The target is Excinuclease ABC subunit C from Bacteria candidate phyla, possibly a single domain of it.

Target sequence: MYHVYLLRSIKHPRMTYVGFTTKDVRNRMDEHNLGLTKTTAPHIPWAIETVITFNDILKAKTFERYLKSGSGYSFAKRHFWSCET

Starting minibinder sequence: MVEVEVAPEPEMSRPRGRPVVAVTVTLRDRRGRPILRLIQFVPVEPVEDPEALRRQLEVAVLGSSEAVARFLGLPEEYREALRRAAR

Here is the predicted structure of the unmutated complex.
Amino acid sequence: MYHVYLLRSIKHPRMTYVGFTTKDVRNRMDEHNLGLTKTTAPHIPWAIETVITFNDILKAKTFERYLKSGSGYSFAKRHFWSCET
Amino acid sequence: MVEVEVAPEPEMSRPRGRPVVAVTVTLRDRRGRPILRLIQFVPVEPVEDPEALRRQLEVAVLGSSEAVARFLGLPEEYREALRRAAR
């Protein structure tokens, strides 16, 4: 299974992160919170807000790429990151 | 036939020590294999009613799942099943 996951910084609530993993998303979040990823380390701690799981890697990678685009960011704000309102 | 399952997420991943409401929507094919799963976690403020929030979230997550299915171009039967479950 292929996971696209969305994190929000607890300390910096405007900071969000879109990631992809084939492994346990909880383990991936723990790695972020240990400072093991350069782009997320400055805004530790992170919480998972959304996980989208696919059986198809192309669908997962397409969706990940979309969420990292400007229109995908708006989509995520509307559907997944509602607490930013 | 395709299936939609809506369930509370018992323990997937969440911030340590922070209460959350979580809902999972699972879309399955005719063989029962999951093809799309959406899990949403929402923090619960101390004065909120978590059961009422969960019921709101179930409808919202079904709507969001339908939007994801539409973006991906999944067959209409999947999108119809998601809309039906949200009613």

All structures here were computed rather than measured, as was every verdict on whether a mutation strengthened, weakened or maintained binding.

The first trial, I35V, was level with the starting design by the score. I35, in the binder's third strand, had packed against the target's N55 and shared a backbone hydrogen bond with it. The shorter valine only grazed target residues T53, F54 and N55, so close contact at this end of the strand appeared dispensable. The starting design remained the reference, the running best on which each trial was built.

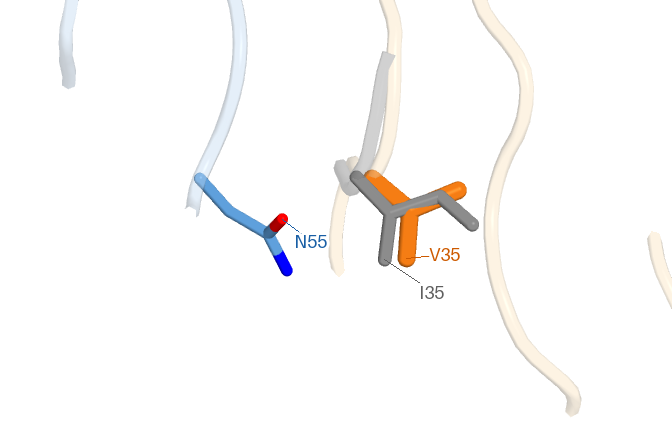
I35V beside the target's N55, with the old side chain in gray, the new one in orange and the target in blue. Throughout, dashed lines are the polar contacts of just the one model drawn; the text goes by what most predictions agree on, which may be fewer bonds.

L38M, in the same strand, also left the score about where it was. Methionine lay against the target's I52 and F80 just as leucine had, suggesting that either flexible or branched hydrocarbon-rich side chains could cover this nonpolar patch. Elsewhere, binder E11 gained a salt bridge to target R26 while some strand contacts lapsed. The mutation was not kept.

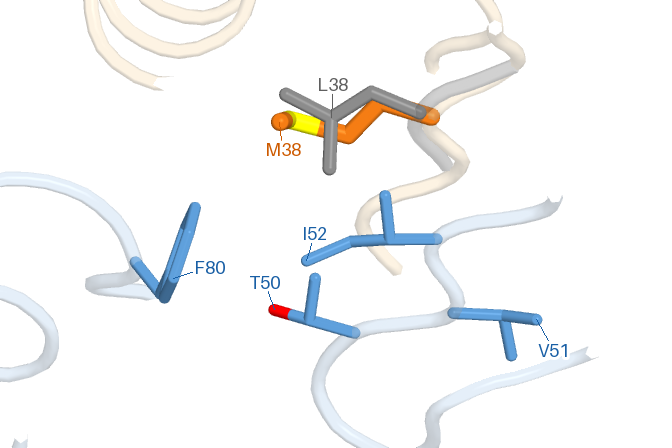
L38M with target residues T50, V51, I52 and F80.

Q40Y made no appreciable difference to the score. The binder's glutamine had hydrogen-bonded to the target's T50 and to the backbone of E49 and F80, while also resting on F80. Tyrosine instead packed on T50 and hydrogen-bonded to the backbone of target H79. A ring with a polar tip apparently offered a fair substitute for the amide, and Q40 stayed.

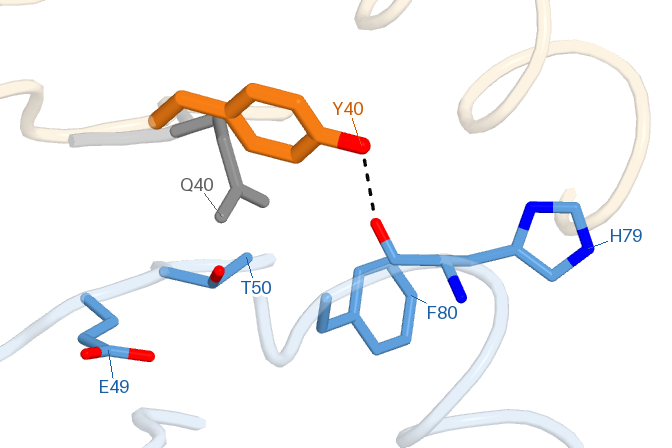
Q40Y with target residues E49, T50, H79 and F80.

F71R was superior by the score. In the binder's second helix, phenylalanine had touched the target's T62, F63 and Y66, whereas arginine retained only Y66. Arginine can lie along an aromatic ring while leaving its charged end in water, which may suit this site. Farther away, the binder's first helix engaged the target: E11 formed a salt bridge with R26, M12 packed on I48, and R16 hydrogen-bonded to the I48 backbone. Similar contacts had appeared with L38M and Q40Y without benefit, however, so they did not fully explain the gain. The F71R design became the reference.

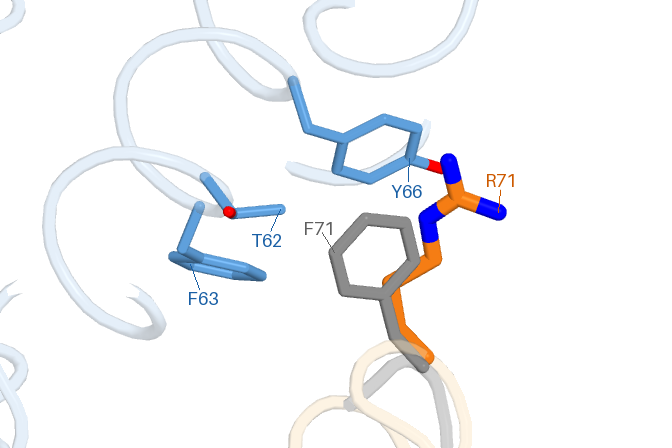
F71R with target residues T62, F63 and Y66.

The next trial combined R16M/I35L/A67Y and was far inferior by the score. In the first helix, M16 kept contact with the target's A47 and added I10, but gave up arginine's hydrogen bond to the I48 backbone. L35 merely brushed target N55 and its neighbours. In the second helix, Y67 met the same target residues as alanine, F75 and H79, while binder V68 lost target F54 and F75, and binder L72 lost target F63. The bulky tyrosine may have propped the helix away, but no mutation could be blamed individually, and none was retained.

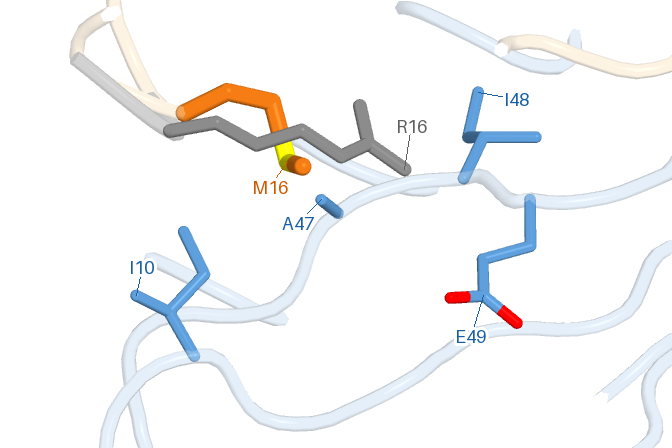
R16M with target residues I10, A47, I48 and E49.

With I39T, the score was essentially unchanged. Threonine preserved the binder's backbone hydrogen bond to target V51. Pairing between strands relies on main-chain atoms, and both side chains are β-branched and comfortable in a strand, which probably made the swap easy. Binder S64 lost its hydrogen bond to the target's H79 side chain at no evident net cost. The reference kept I39.

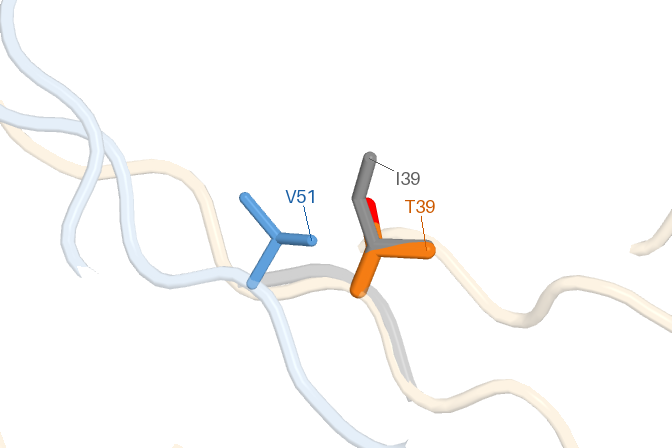
I39T with the target's V51.

E11W/L38F/L74H proved far inferior by the score and was discarded. The complex could not be modelled reliably, so only the old contacts were informative: binder E11 had paired with target R26, L38 had rested on target I52 and F80, and the loop residue L74 had touched target K59. Removing the charge or forcing a rigid ring into the strand interface could each have done harm, but their effects could not be separated.

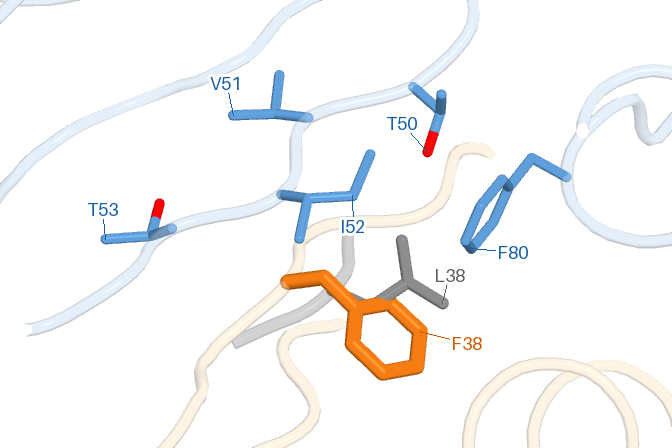
L38F with target residues T50, V51, I52, T53 and F80.

Reversing a charge in the binder's first helix with R14E produced a near tie in score. Neither arginine nor glutamate made lasting contact with the target, consistent with a position facing solvent. The reference stayed as it was.

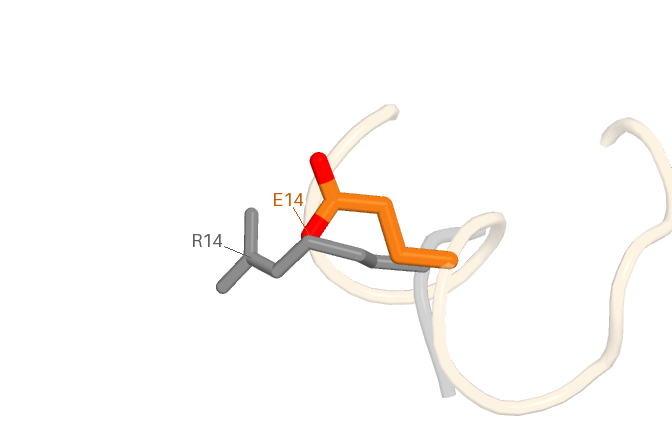
R14E, with no target residue near enough to be drawn.

F41Y likewise scored on a par with the reference and was not adopted. Like phenylalanine, tyrosine packed against the target's I48 and E49 and kept the backbone hydrogen bond to E49. The shared ring seemed to do the work, with the added hydroxyl finding no partner on the target.

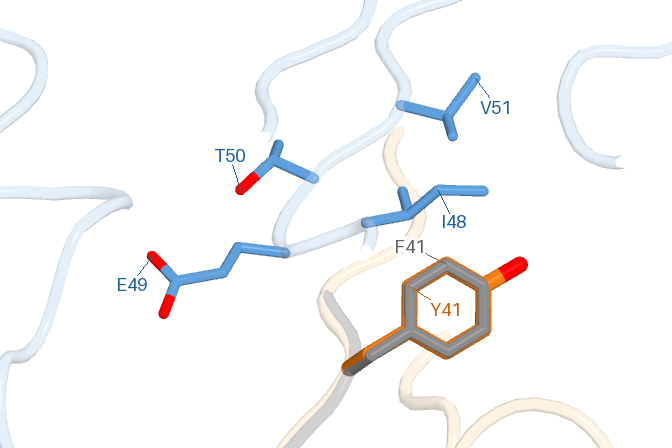
F41Y with target residues I48, E49, T50 and V51.

I39Y was inferior by the score. The backbone hydrogen bond to target V51 survived, and the tyrosine even added packing against that residue, so the contacts did not explain the decline. Since the small threonine had been tolerated, a large ring may have been awkward beside the paired strands. Isoleucine was retained.

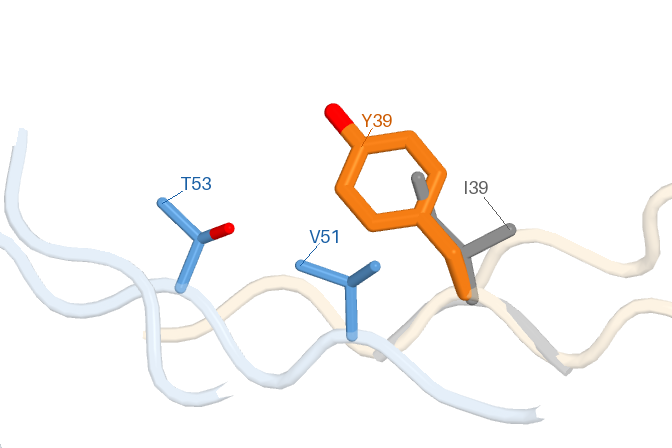
I39Y with target residues V51 and T53.

S64T, in the binder's second helix, also came out inferior by the score and was dropped. Serine had packed on the target's H79 and hydrogen-bonded to both its backbone and its side chain. Threonine kept the packing and the backbone bond, lost the side-chain bond and reached target F80, while binder L38 lost its contact with F80. The same side-chain bond had vanished harmlessly with I39T, so crowding by the extra methyl group, or threonine's poorer fit in a helix, seemed a likelier cause.

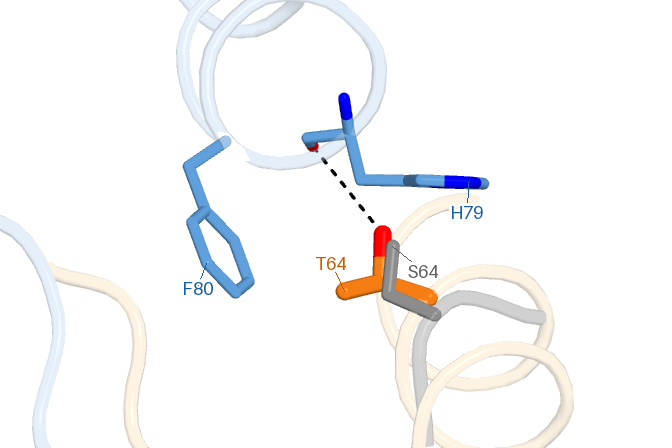
S64T with target residues H79 and F80.

For R16Y/I35N/L72K, the result was far inferior by the score. Y16 preserved arginine's contacts with target A47 and the I48 backbone and added I10, while N35 only skimmed the target around N55. In the second helix, L72 had packed against the target's F54 and F63, but lysine kept only F63. Placing a charge against this aromatic patch was a plausible cost, though the trial did not isolate it. All three mutations were set aside.

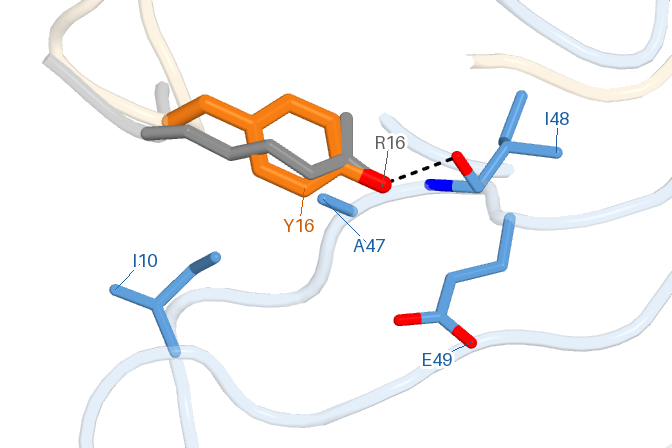
R16Y with target residues I10, A47, I48 and E49.

On its own, L72F was inferior by the score. Phenylalanine maintained leucine's contacts with target F54 and F63 and added T62, but binder S64 lost a hydrogen bond to target H79, and binder L74 parted from target K59. The larger, stiffer ring may have shifted the helix, suggesting that shape mattered here as well as hydrophobicity. L72 was kept.

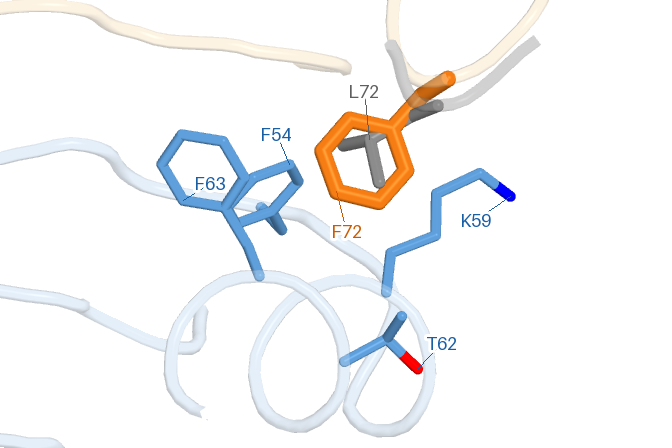
L72F with target residues F54, K59, T62 and F63.

M12I/S64A/L74K gave a design far inferior by the score. Binder M12 had reached the target's R26, M29 and I48, whereas the shorter isoleucine held no steady contact, and the nearby salt bridge from binder E11 to target R26 disappeared. A64 packed on target H79 and F80 but had no hydroxyl for hydrogen bonding. K74 lost leucine's contact with target K59, perhaps through repulsion between like charges. Any of these losses could have contributed, and the reference was unchanged.

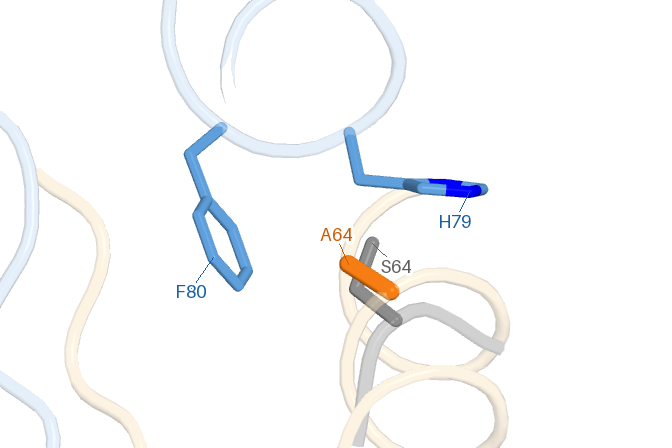
S64A with target residues H79 and F80.

The trial of P15I/I39E/V68L was superior by the score. P15 had scarcely touched the target's I10, while I15 packed on target M29, and replacing proline may also have steadied the first helix. E39 kept the backbone hydrogen bond to target V51 and packed against it. In the second helix, V68 had touched the target's F54, F63, F75 and F80, whereas L68 settled on I52 and F63, with a side chain generally better suited to helices. Binder E9 gained a salt bridge to target R26, although binder E11 now lay near the like-charged target D30, and the hydrogen bonds from binder R16 to the I48 backbone and from S64 to the H79 side chain lapsed. The credit belonged to the combination, which became the reference.

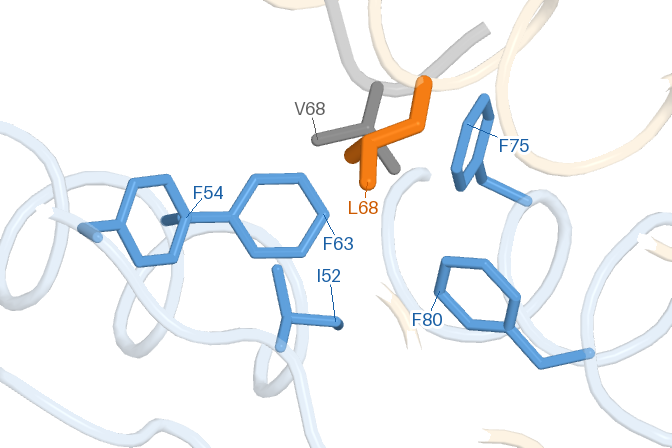
V68L with target residues I52, F54, F63, F75 and F80.

E11P was inferior by the score and was not carried forward. Glutamate had packed on the target's R26 and M29 and formed a salt bridge with R26. Proline made no stable contact, and binder E9 lost its salt bridge too, while binder M12 came away from target M29 and A47. Any relief from removing the charge near target D30 was apparently outweighed. Proline also lacks the backbone NH used in helical hydrogen bonding, so it may have disturbed the whole segment.

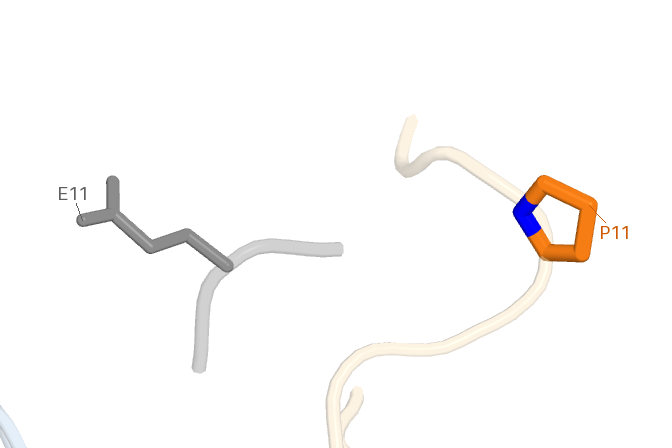
E11P, with the old binder laid onto the new pose and no target residue near enough to be drawn.

The best design overall carried P15I/I39E/V68L/F71R. It was far superior to the starting design by the score, and its interface was predicted with confidence.

Final minibinder sequence: MVEVEVAPEPEMSRIRGRPVVAVTVTLRDRRGRPILRLEQFVPVEPVEDPEALRRQLEVAVLGSSEALARRLGLPEEYREALRRAAR

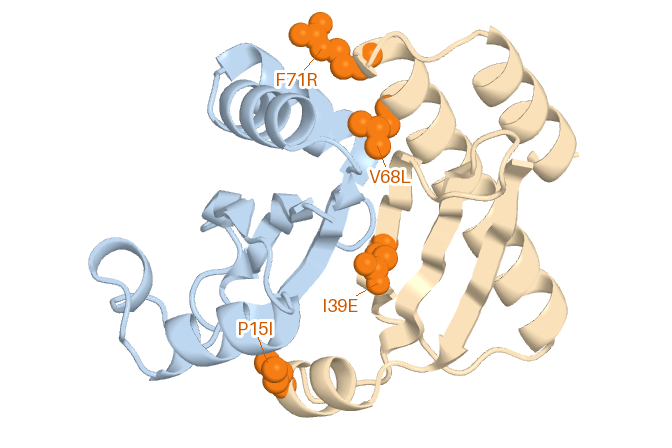
The whole final complex, with the target in pale blue, the binder in pale orange and the side chains that differ from the start as orange spheres.

For this target, the predictions favor a binder strand whose backbone at positions 37, 39 and 41 pairs with the target's T53, V51 and E49. Along it, they favor leucine or methionine at 38, glutamine or tyrosine at 40, and an aromatic ring at 41. Position 39 accepted isoleucine, threonine and, in combination, glutamate, but fared worse with tyrosine.

Against the target's aromatic surface, the predictions favor a helix with modestly sized side chains: serine at 64 beside H79, alanine at 67, and leucines at 68 and 72 covering I52, F54 and F63. Arginine is preferred to phenylalanine at 71, beside target Y66. On the other helix and the loop before it, they favor glutamates at 9 and 11 near target R26, with methionine at 12 and isoleucine at 15 against target M29, although the support for positions 9, 12, 15, 67 and 68 comes only from modelled contacts or combined mutations. The clearest things to avoid are proline at 11 and extra bulk at 39, 64 or 72, where added contacts came with weaker predicted binding.